Side-chain changes in a nanobody modelled against a PqqD family protein

The surface covered by the nanobody is a group of strands, with an adjoining loop and a helical arginine, on a bacterial PqqD family protein. All structures and outcomes are computed, with each effect derived by comparing predicted interfaces rather than by measurement.

Target: MATPARIATDTTLTISSDAVSTSTPGETVILDPASGKYFGLDGVGTRVWELLQTAPTYGTVVATIVDEYDVDADTCERDVRALLVDLRDRGLVRFEGESA

Starting nanobody: QVQLVESGGGLVQAGGSLRLSCAASGRTISNYIVAWFRQAPGKEREFVAAVIRSGGTMYADSVKGRFTISRDNAKNTVFLQMNSLKPEDTAVYYCAAARWDGRGYFSADDGYWGQGTQVTVSS

Structure prediction before any mutation:
């Protein structure tokens, strides 16, 4: 029973340079070219991926989504964190300041 | 339930062009991600290009600027226009279609695949 790791509010989030993706409103598909495997996002996940293009902080991403989608802040933070941890575990996003 | 048939492959000189077609039958593929993969002898299969259901496209770095994927939903067909062909583009090209329902992880291997069409680029 794994829960998403906490992410510090000032953690900078960067997209892996190896990922290939395309987005249209409400839909994003990300591809790992080495494996040929896809990761699909809709709705809020697409917006999160758009925000990641500017290497934002975690706090900025959460605040933006809470504002734009008028959702409960605690639920939003949990869902965004779970998504970001999943993307990191797949090598698609890097949390700045992580050491090996 | 979905059959994919590739066509348009053949022999072409370096610098030339080919247009591949991936015609689908059995079900409309307008809600599918459709991709081209290729495999040269002795090499692992590699991603070439994909088009998602909403029209977005993505390309492998090795073909970007030279290849264009497009979809014609009225014809239930996806095309790969290949320009400025190089000997290293020589491979069997496969069309693959996978339905994606909104979010999450999925693999082209779990979808439908065509039989492949040979592209040979002579130097």
């Amino acid at each position: 029973m794994a829960t998403p790791a906490r992410i510090a509010t000032d953690t900078t989030l960067t997209i892996s340079s190896d990922a290939v993706s395309t987005s249209t409103p409400g839909e994003t598909v990300i591809l790992d070219p080495a494996s040929g495997k896809y990761f699909g996002l809709d709705g809020v996940g697409t917006r999160v991926w758009e925000l990641l293009q500017t290497a934002p902080t975690y706090g900025t991403v959460v605040a933006t989504i809470v504002d734009e989608y008028d959702v409960d802040a605690d639920t939003c933070e949990r869902d965004v964190r779970a998504l970001l941890v999943d993307l990191r575990d797949r090598g698609l996003v890097r949390f700045e300041g992580e050491s090996a | 339930q979905v059959q994919l048939v590739e066509s348009g492959g053949g022999l072409v000189q370096a610098g030339g062009s080919l247009r591949l077609s991936c015609a689908a039958s059995g079900r409309t593929i307008s809600n599918y991600i459709v991709a081209w993969f290729r495999q040269a002898p002795g090499k692992e299969r590699e991603f070439v290009a994909a088009v998602i259901r909403s029209g977005g496209t993505m390309y492998a770095d090795s073909v970007k600027g030279r290849f264009t994927i497009s979809r014609d939903n009225a014809k239930n067909t996806v095309f790969l226009q290949m320009n400025s062909l190089k000997p290293e583009d020589t491979a069997v090209y496969y069309c693959a279609a996978a339905r994606w329902d909104g979010r999450g992880y999925f693999s082209a291997d779990d979808g439908y695949w065509g039989q492949g069409t040979q592209v040979t680029v002579s130097s």

Numbering is sequential along each chain and follows no antibody scheme. Initially, the binder's CDR2 lies over target residues V20 to V29, while CDR3 runs along K37 to D42 and reaches R90. Each candidate is made from the reference, the best design so far, and compared with it.

(1) Assuming the binder acquires G to N at position 102, the complex is predicted to be less stable. The CDR3 glycine forms a backbone hydrogen bond with target D42, whereas asparagine finds no steady contact. The turn may need a conformation that glycine adopts more readily, and G102 is retained.

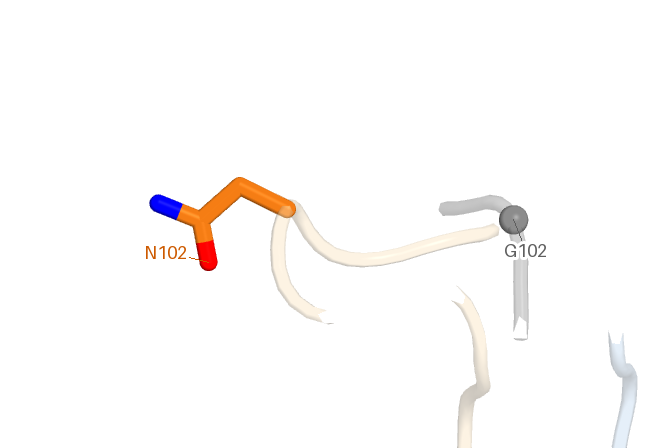
G to N at position 102, with the old binder laid onto the new pose, the old side chain gray, the new orange, and no target residue (blue in these close-ups) near enough to draw. In every panel, a dashed line is a polar contact in that particular model; the text follows the consensus of the predictions, so the two can differ.

(2) Against the reference, the variant with G to K at position 104 ties on predicted affinity. Both residues make the same CDR3 backbone hydrogen bond with target G40. The lysine side chain appears to be tolerated without contributing, and is not kept.

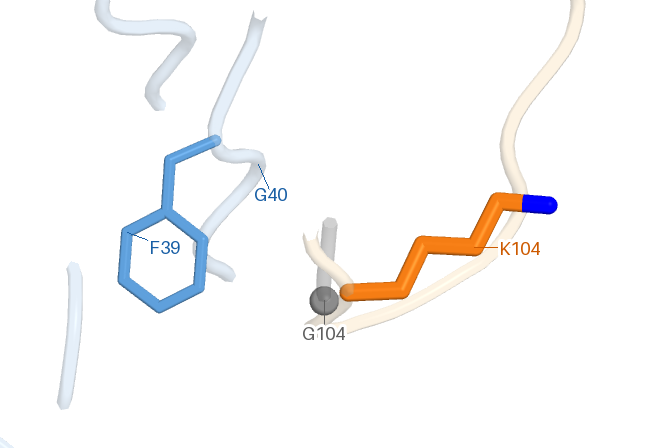
G to K at position 104, with target F39 and G40.

(3) The binder with T to F at position 57 is a comparable hit to the reference in the model. This CDR2 residue hydrogen-bonds to target T22 through its backbone, which phenylalanine does equally well. The ring adds no contact, and threonine stays.

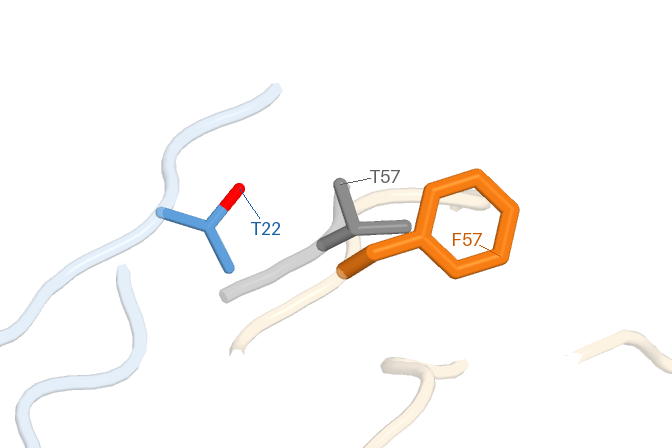
T to F at position 57, with target T22.

(4) Our calculations indicate that R to P at position 103 favors complex formation. The CDR3 arginine only grazes target G40, L41 and D42, while proline rests against D42. Removing a long, flexible side chain with little to do may help, as may stiffening the turn. This candidate becomes the reference.

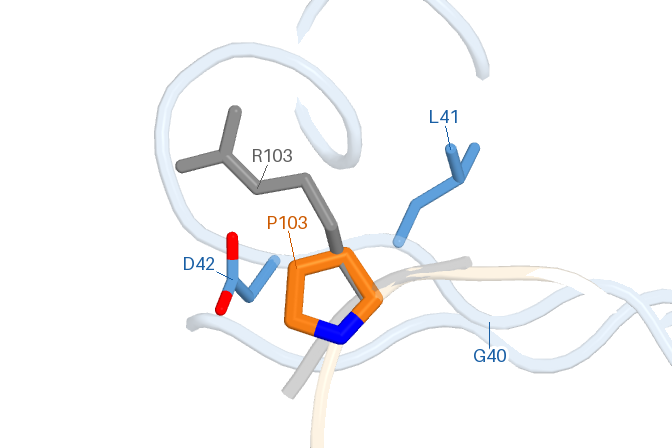
R to P at position 103, with target G40, L41 and D42.

(5) After A to N at position 98, W to Y at position 100 and Y to E at position 105, predicted affinity improves. In CDR3, residue 98 remains marginal to target Y38, and Y100 keeps tryptophan's contacts with target E27, V29 and G40 but not L41. E105 lies against target K37, F39 and R90 as tyrosine did, but replaces a hydrogen bond to K37 with salt bridges to both basic residues. Charge pairing is a plausible source of the gain, although no mutation is isolated. All three are carried forward.

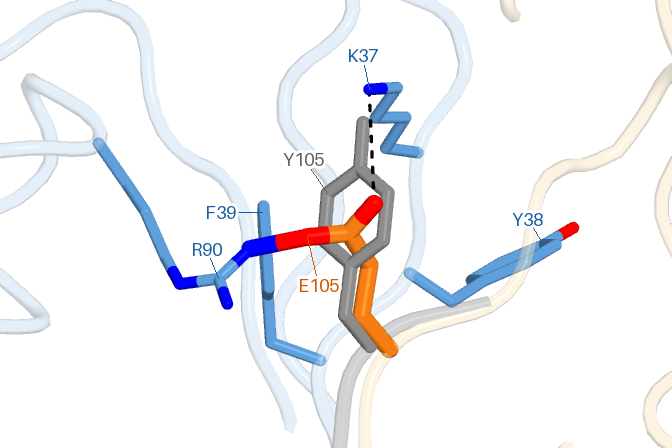
Y to E at position 105, with target K37, Y38, F39 and R90.

(6) Think of N to A at position 98, F to K at position 106 and A to T at position 108 together as a large downgrade to predicted binding. All three new CDR3 residues touch target Y38, the backbone bonds persist, and T108 adds a hydrogen bond to target G36. However, binder M58 loses Y38. Putting a charge in place of an aromatic ring may disturb this cluster, but the effects cannot be separated, and the set is discarded.

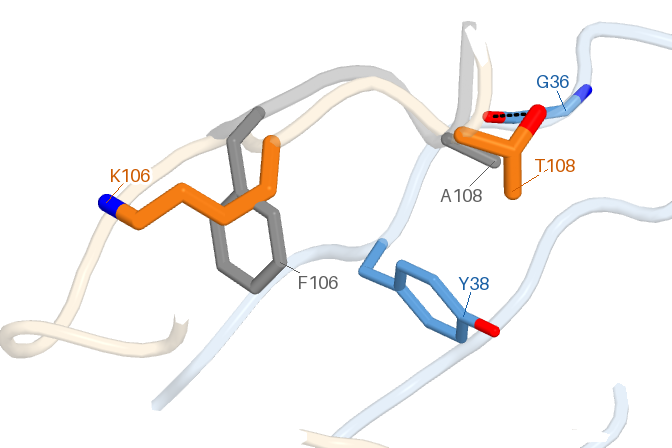
F to K at position 106 and A to T at position 108, with target G36 and Y38.

(7) Assuming the binder acquires S to T at position 54, the complex is expected to be about as stable as before. Threonine preserves this CDR2 residue's hydrogen bond to target T24 but loses the one to E27. Binder R53 regains packing against E27, perhaps in compensation. Serine remains.

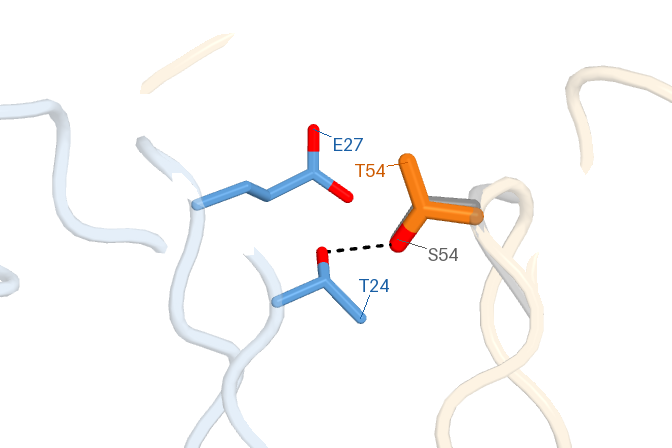
S to T at position 54, with target T24 and E27.

(8) Against the reference, the variant with I to L at position 33 wins on predicted affinity. In CDR1, isoleucine touches target V29 and Y38, while leucine touches only Y38. Binder Y100 and the S54 backbone each gain a hydrogen bond to target E27, so moving the branch point may let neighboring residues settle better, despite some lost packing. Leucine enters the reference.

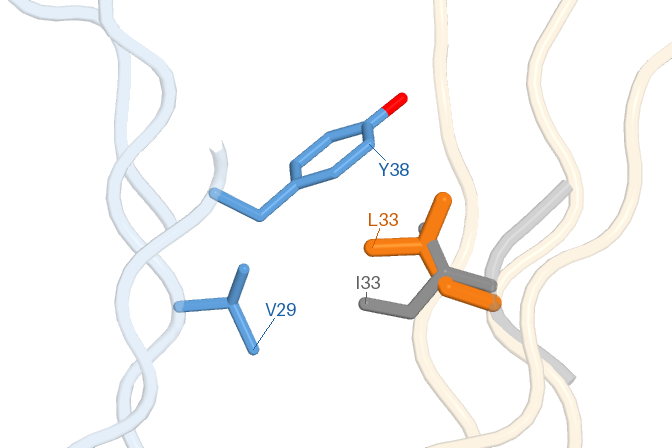
I to L at position 33, with target V29 and Y38.

(9) The binder with E to D at position 105 is modelled as a far weaker hit than the reference. Aspartate keeps the salt bridge to target K37 but loses F39 and R90, and the pose shifts. With the same charge and one methylene fewer, it seems too short to span both basic residues. Glutamate is retained.

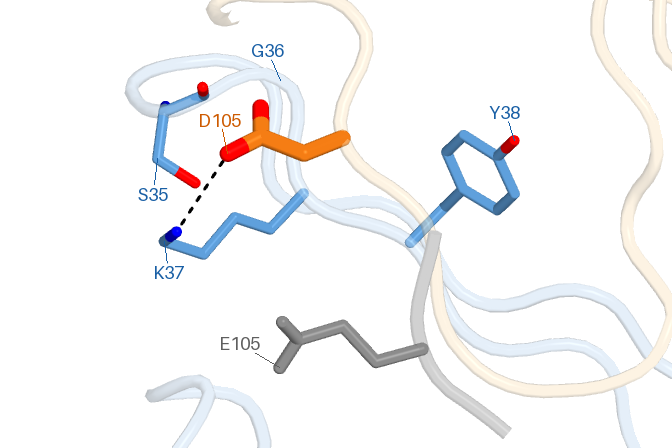
E to D at position 105, with the old binder laid onto the new pose and target S35, G36, K37 and Y38.

(10) Our calculations indicate that L to R at position 33 strongly disfavors complex formation. Arginine leaves target Y38, touches V29 and forms a salt bridge with E27, while binder S54 loses both its hydrogen bonds to E27. The new charge pair apparently displaces existing bonds and poorly suits a hydrophobic site. Leucine stays.

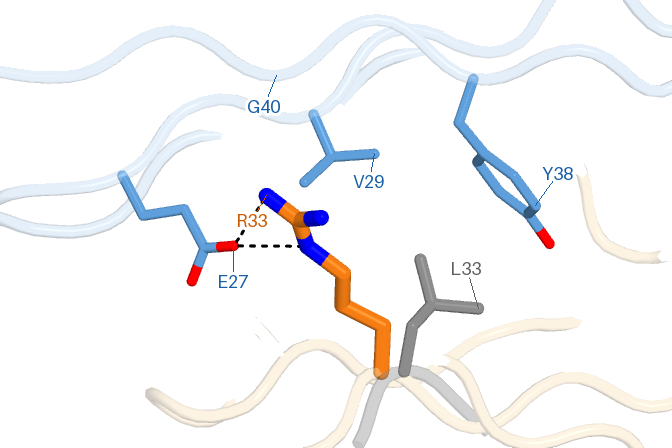
L to R at position 33, with target E27, V29, Y38 and G40.

(11) After A to P at position 35, G to E at position 56 and E to I at position 105, predicted affinity falls sharply. The original residues at 35 and 56 scarcely reach the target, while E105 bridges target K37 and R90. Isoleucine cannot form those salt bridges, and proline may distort the binder's strand. The model cannot place this candidate reliably, so its contacts offer no explanation, and none of the mutations is kept.

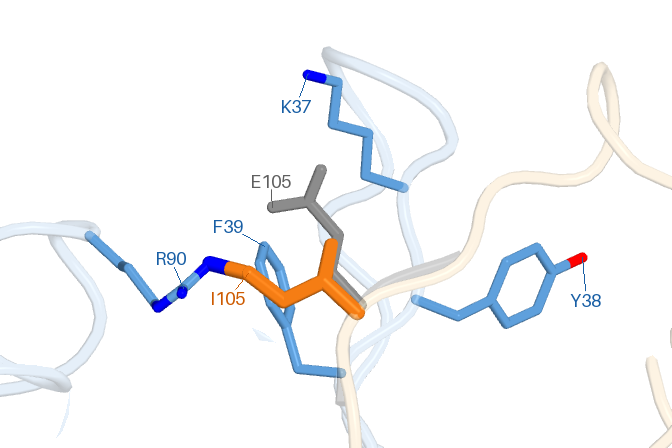
E to I at position 105, with target K37, Y38, F39 and R90.

(12) Think of L to F at position 33 as a large downgrade to computed binding. Phenylalanine touches target V29 instead of Y38, binder M58 loses target L31 and Y38, and binder A108 stops packing against Y38. As with arginine, a larger side chain seems to unsettle its neighbors, so the reference keeps leucine.

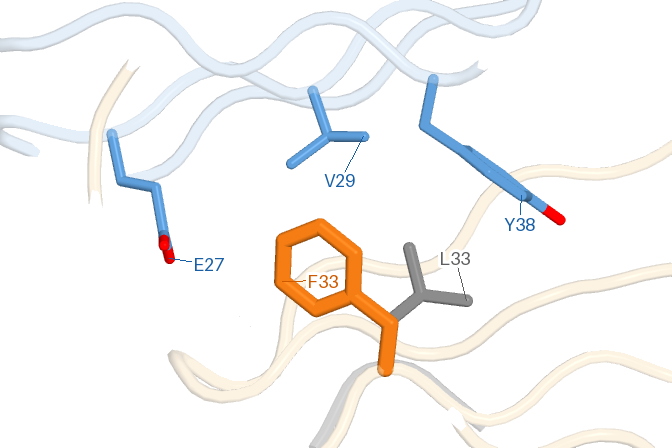
L to F at position 33, with target E27, V29 and Y38.

(13) Assuming the binder acquires P to A at position 103, predicted stability of the complex is essentially unchanged. Alanine gives up proline's packing against target L41 and D42 at little cost. The earlier gain here may therefore owe more to removing arginine than to the proline ring. Proline nevertheless remains.

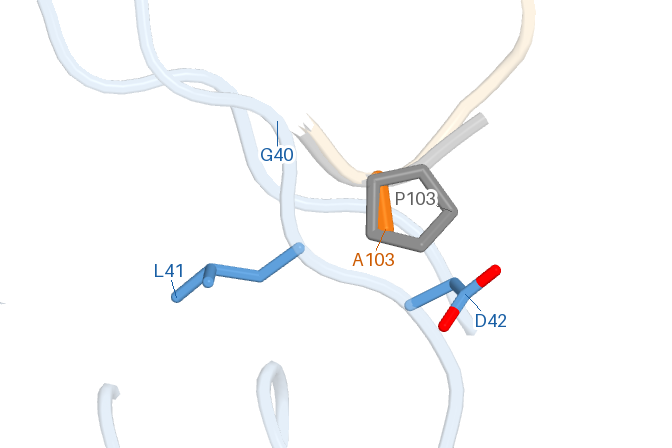
P to A at position 103, with target G40, L41 and D42.

(14) Against the reference, the variant with F to H at position 106 loses heavily on predicted affinity. Histidine preserves both the backbone bond and the packing with target Y38, but binder M58 again loses that tyrosine. The smaller, more polar ring may support the hydrophobic cluster less well. Phenylalanine stays.

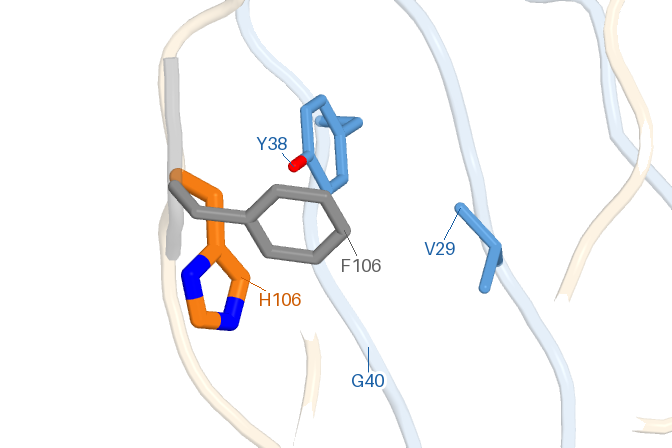
F to H at position 106, with target V29, Y38 and G40.

(15) The binder with M to L at position 58, P to G at position 103 and F to L at position 106 is a far weaker predicted hit. In CDR2, L58 keeps target V20, S21 and T22 but lacks methionine's reach to L31 and Y38. G103 loses proline's packing, while L106 still contacts target Y38. Poorer filling around that tyrosine and a looser turn could both contribute. The reference is unchanged.

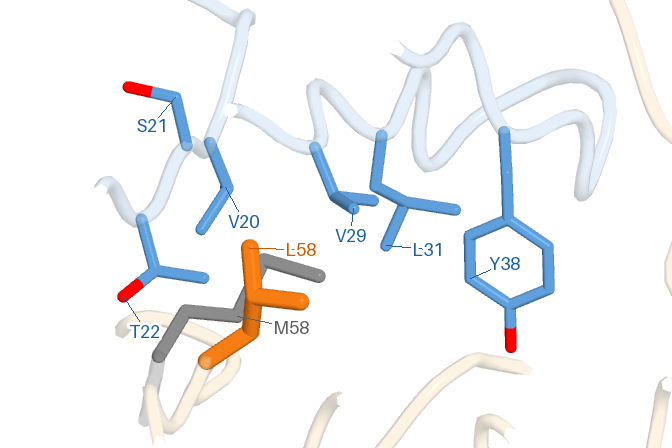
M to L at position 58, with target V20, S21, T22, V29, L31 and Y38.

(16) Our calculations indicate that G to L at position 56 strongly disfavors complex formation. Leucine adds packing against target T22, S23 and T24, where glycine made little contact. Yet binder I52 loses target E27, and S54 loses its hydrogen bond to T24 and its backbone bond to E27. A side chain here probably distorts the CDR2 turn, and glycine is kept.

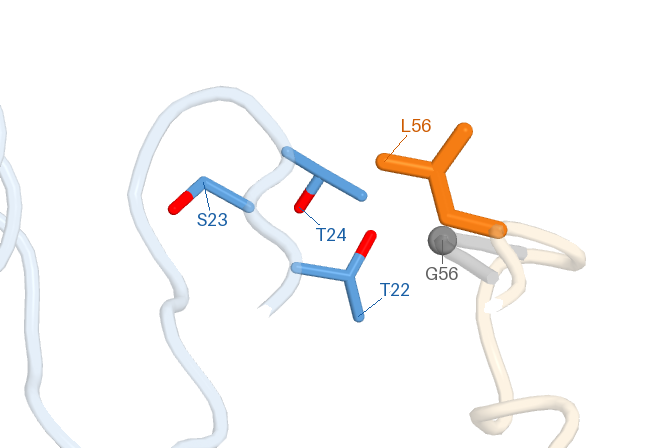
G to L at position 56, with target T22, S23 and T24.

The best design is candidate 8, which carries L33, N98, Y100, P103 and E105. Its interface is confidently modelled, and it is predicted to bind far better than the starting nanobody.

Final nanobody: QVQLVESGGGLVQAGGSLRLSCAASGRTISNYLVAWFRQAPGKEREFVAAVIRSGGTMYADSVKGRFTISRDNAKNTVFLQMNSLKPEDTAVYYCAANRYDGPGEFSADDGYWGQGTQVTVSS

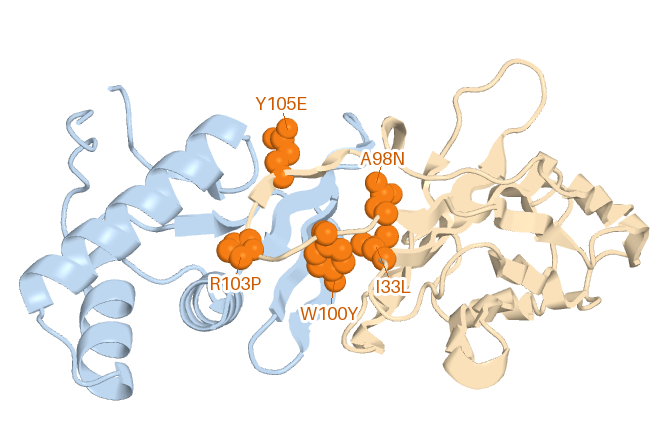
The whole final complex, with the target pale blue, the binder pale orange and side chains that differ from the start as orange spheres.

For this target, the predictions favor an acid at binder position 105 long enough to reach both target K37 and R90. Around target Y38, they favor leucine at 33, a long, flexible methionine at 58 and phenylalanine at 106. Target T24 and E27 are served by a small hydroxyl residue at 54, with binder R53 and Y100 also engaging E27. Binder positions 57 and 104 act through their backbones and tolerate the larger side chains tried, while 103 suits proline or alanine.

The predictions argue against replacing the glycines at 56 and 102, shortening the acid at 105, placing bulk or charge at 33, or making 106 polar. An added contact appears to be worth little when it displaces the surrounding hydrogen bonds and packing.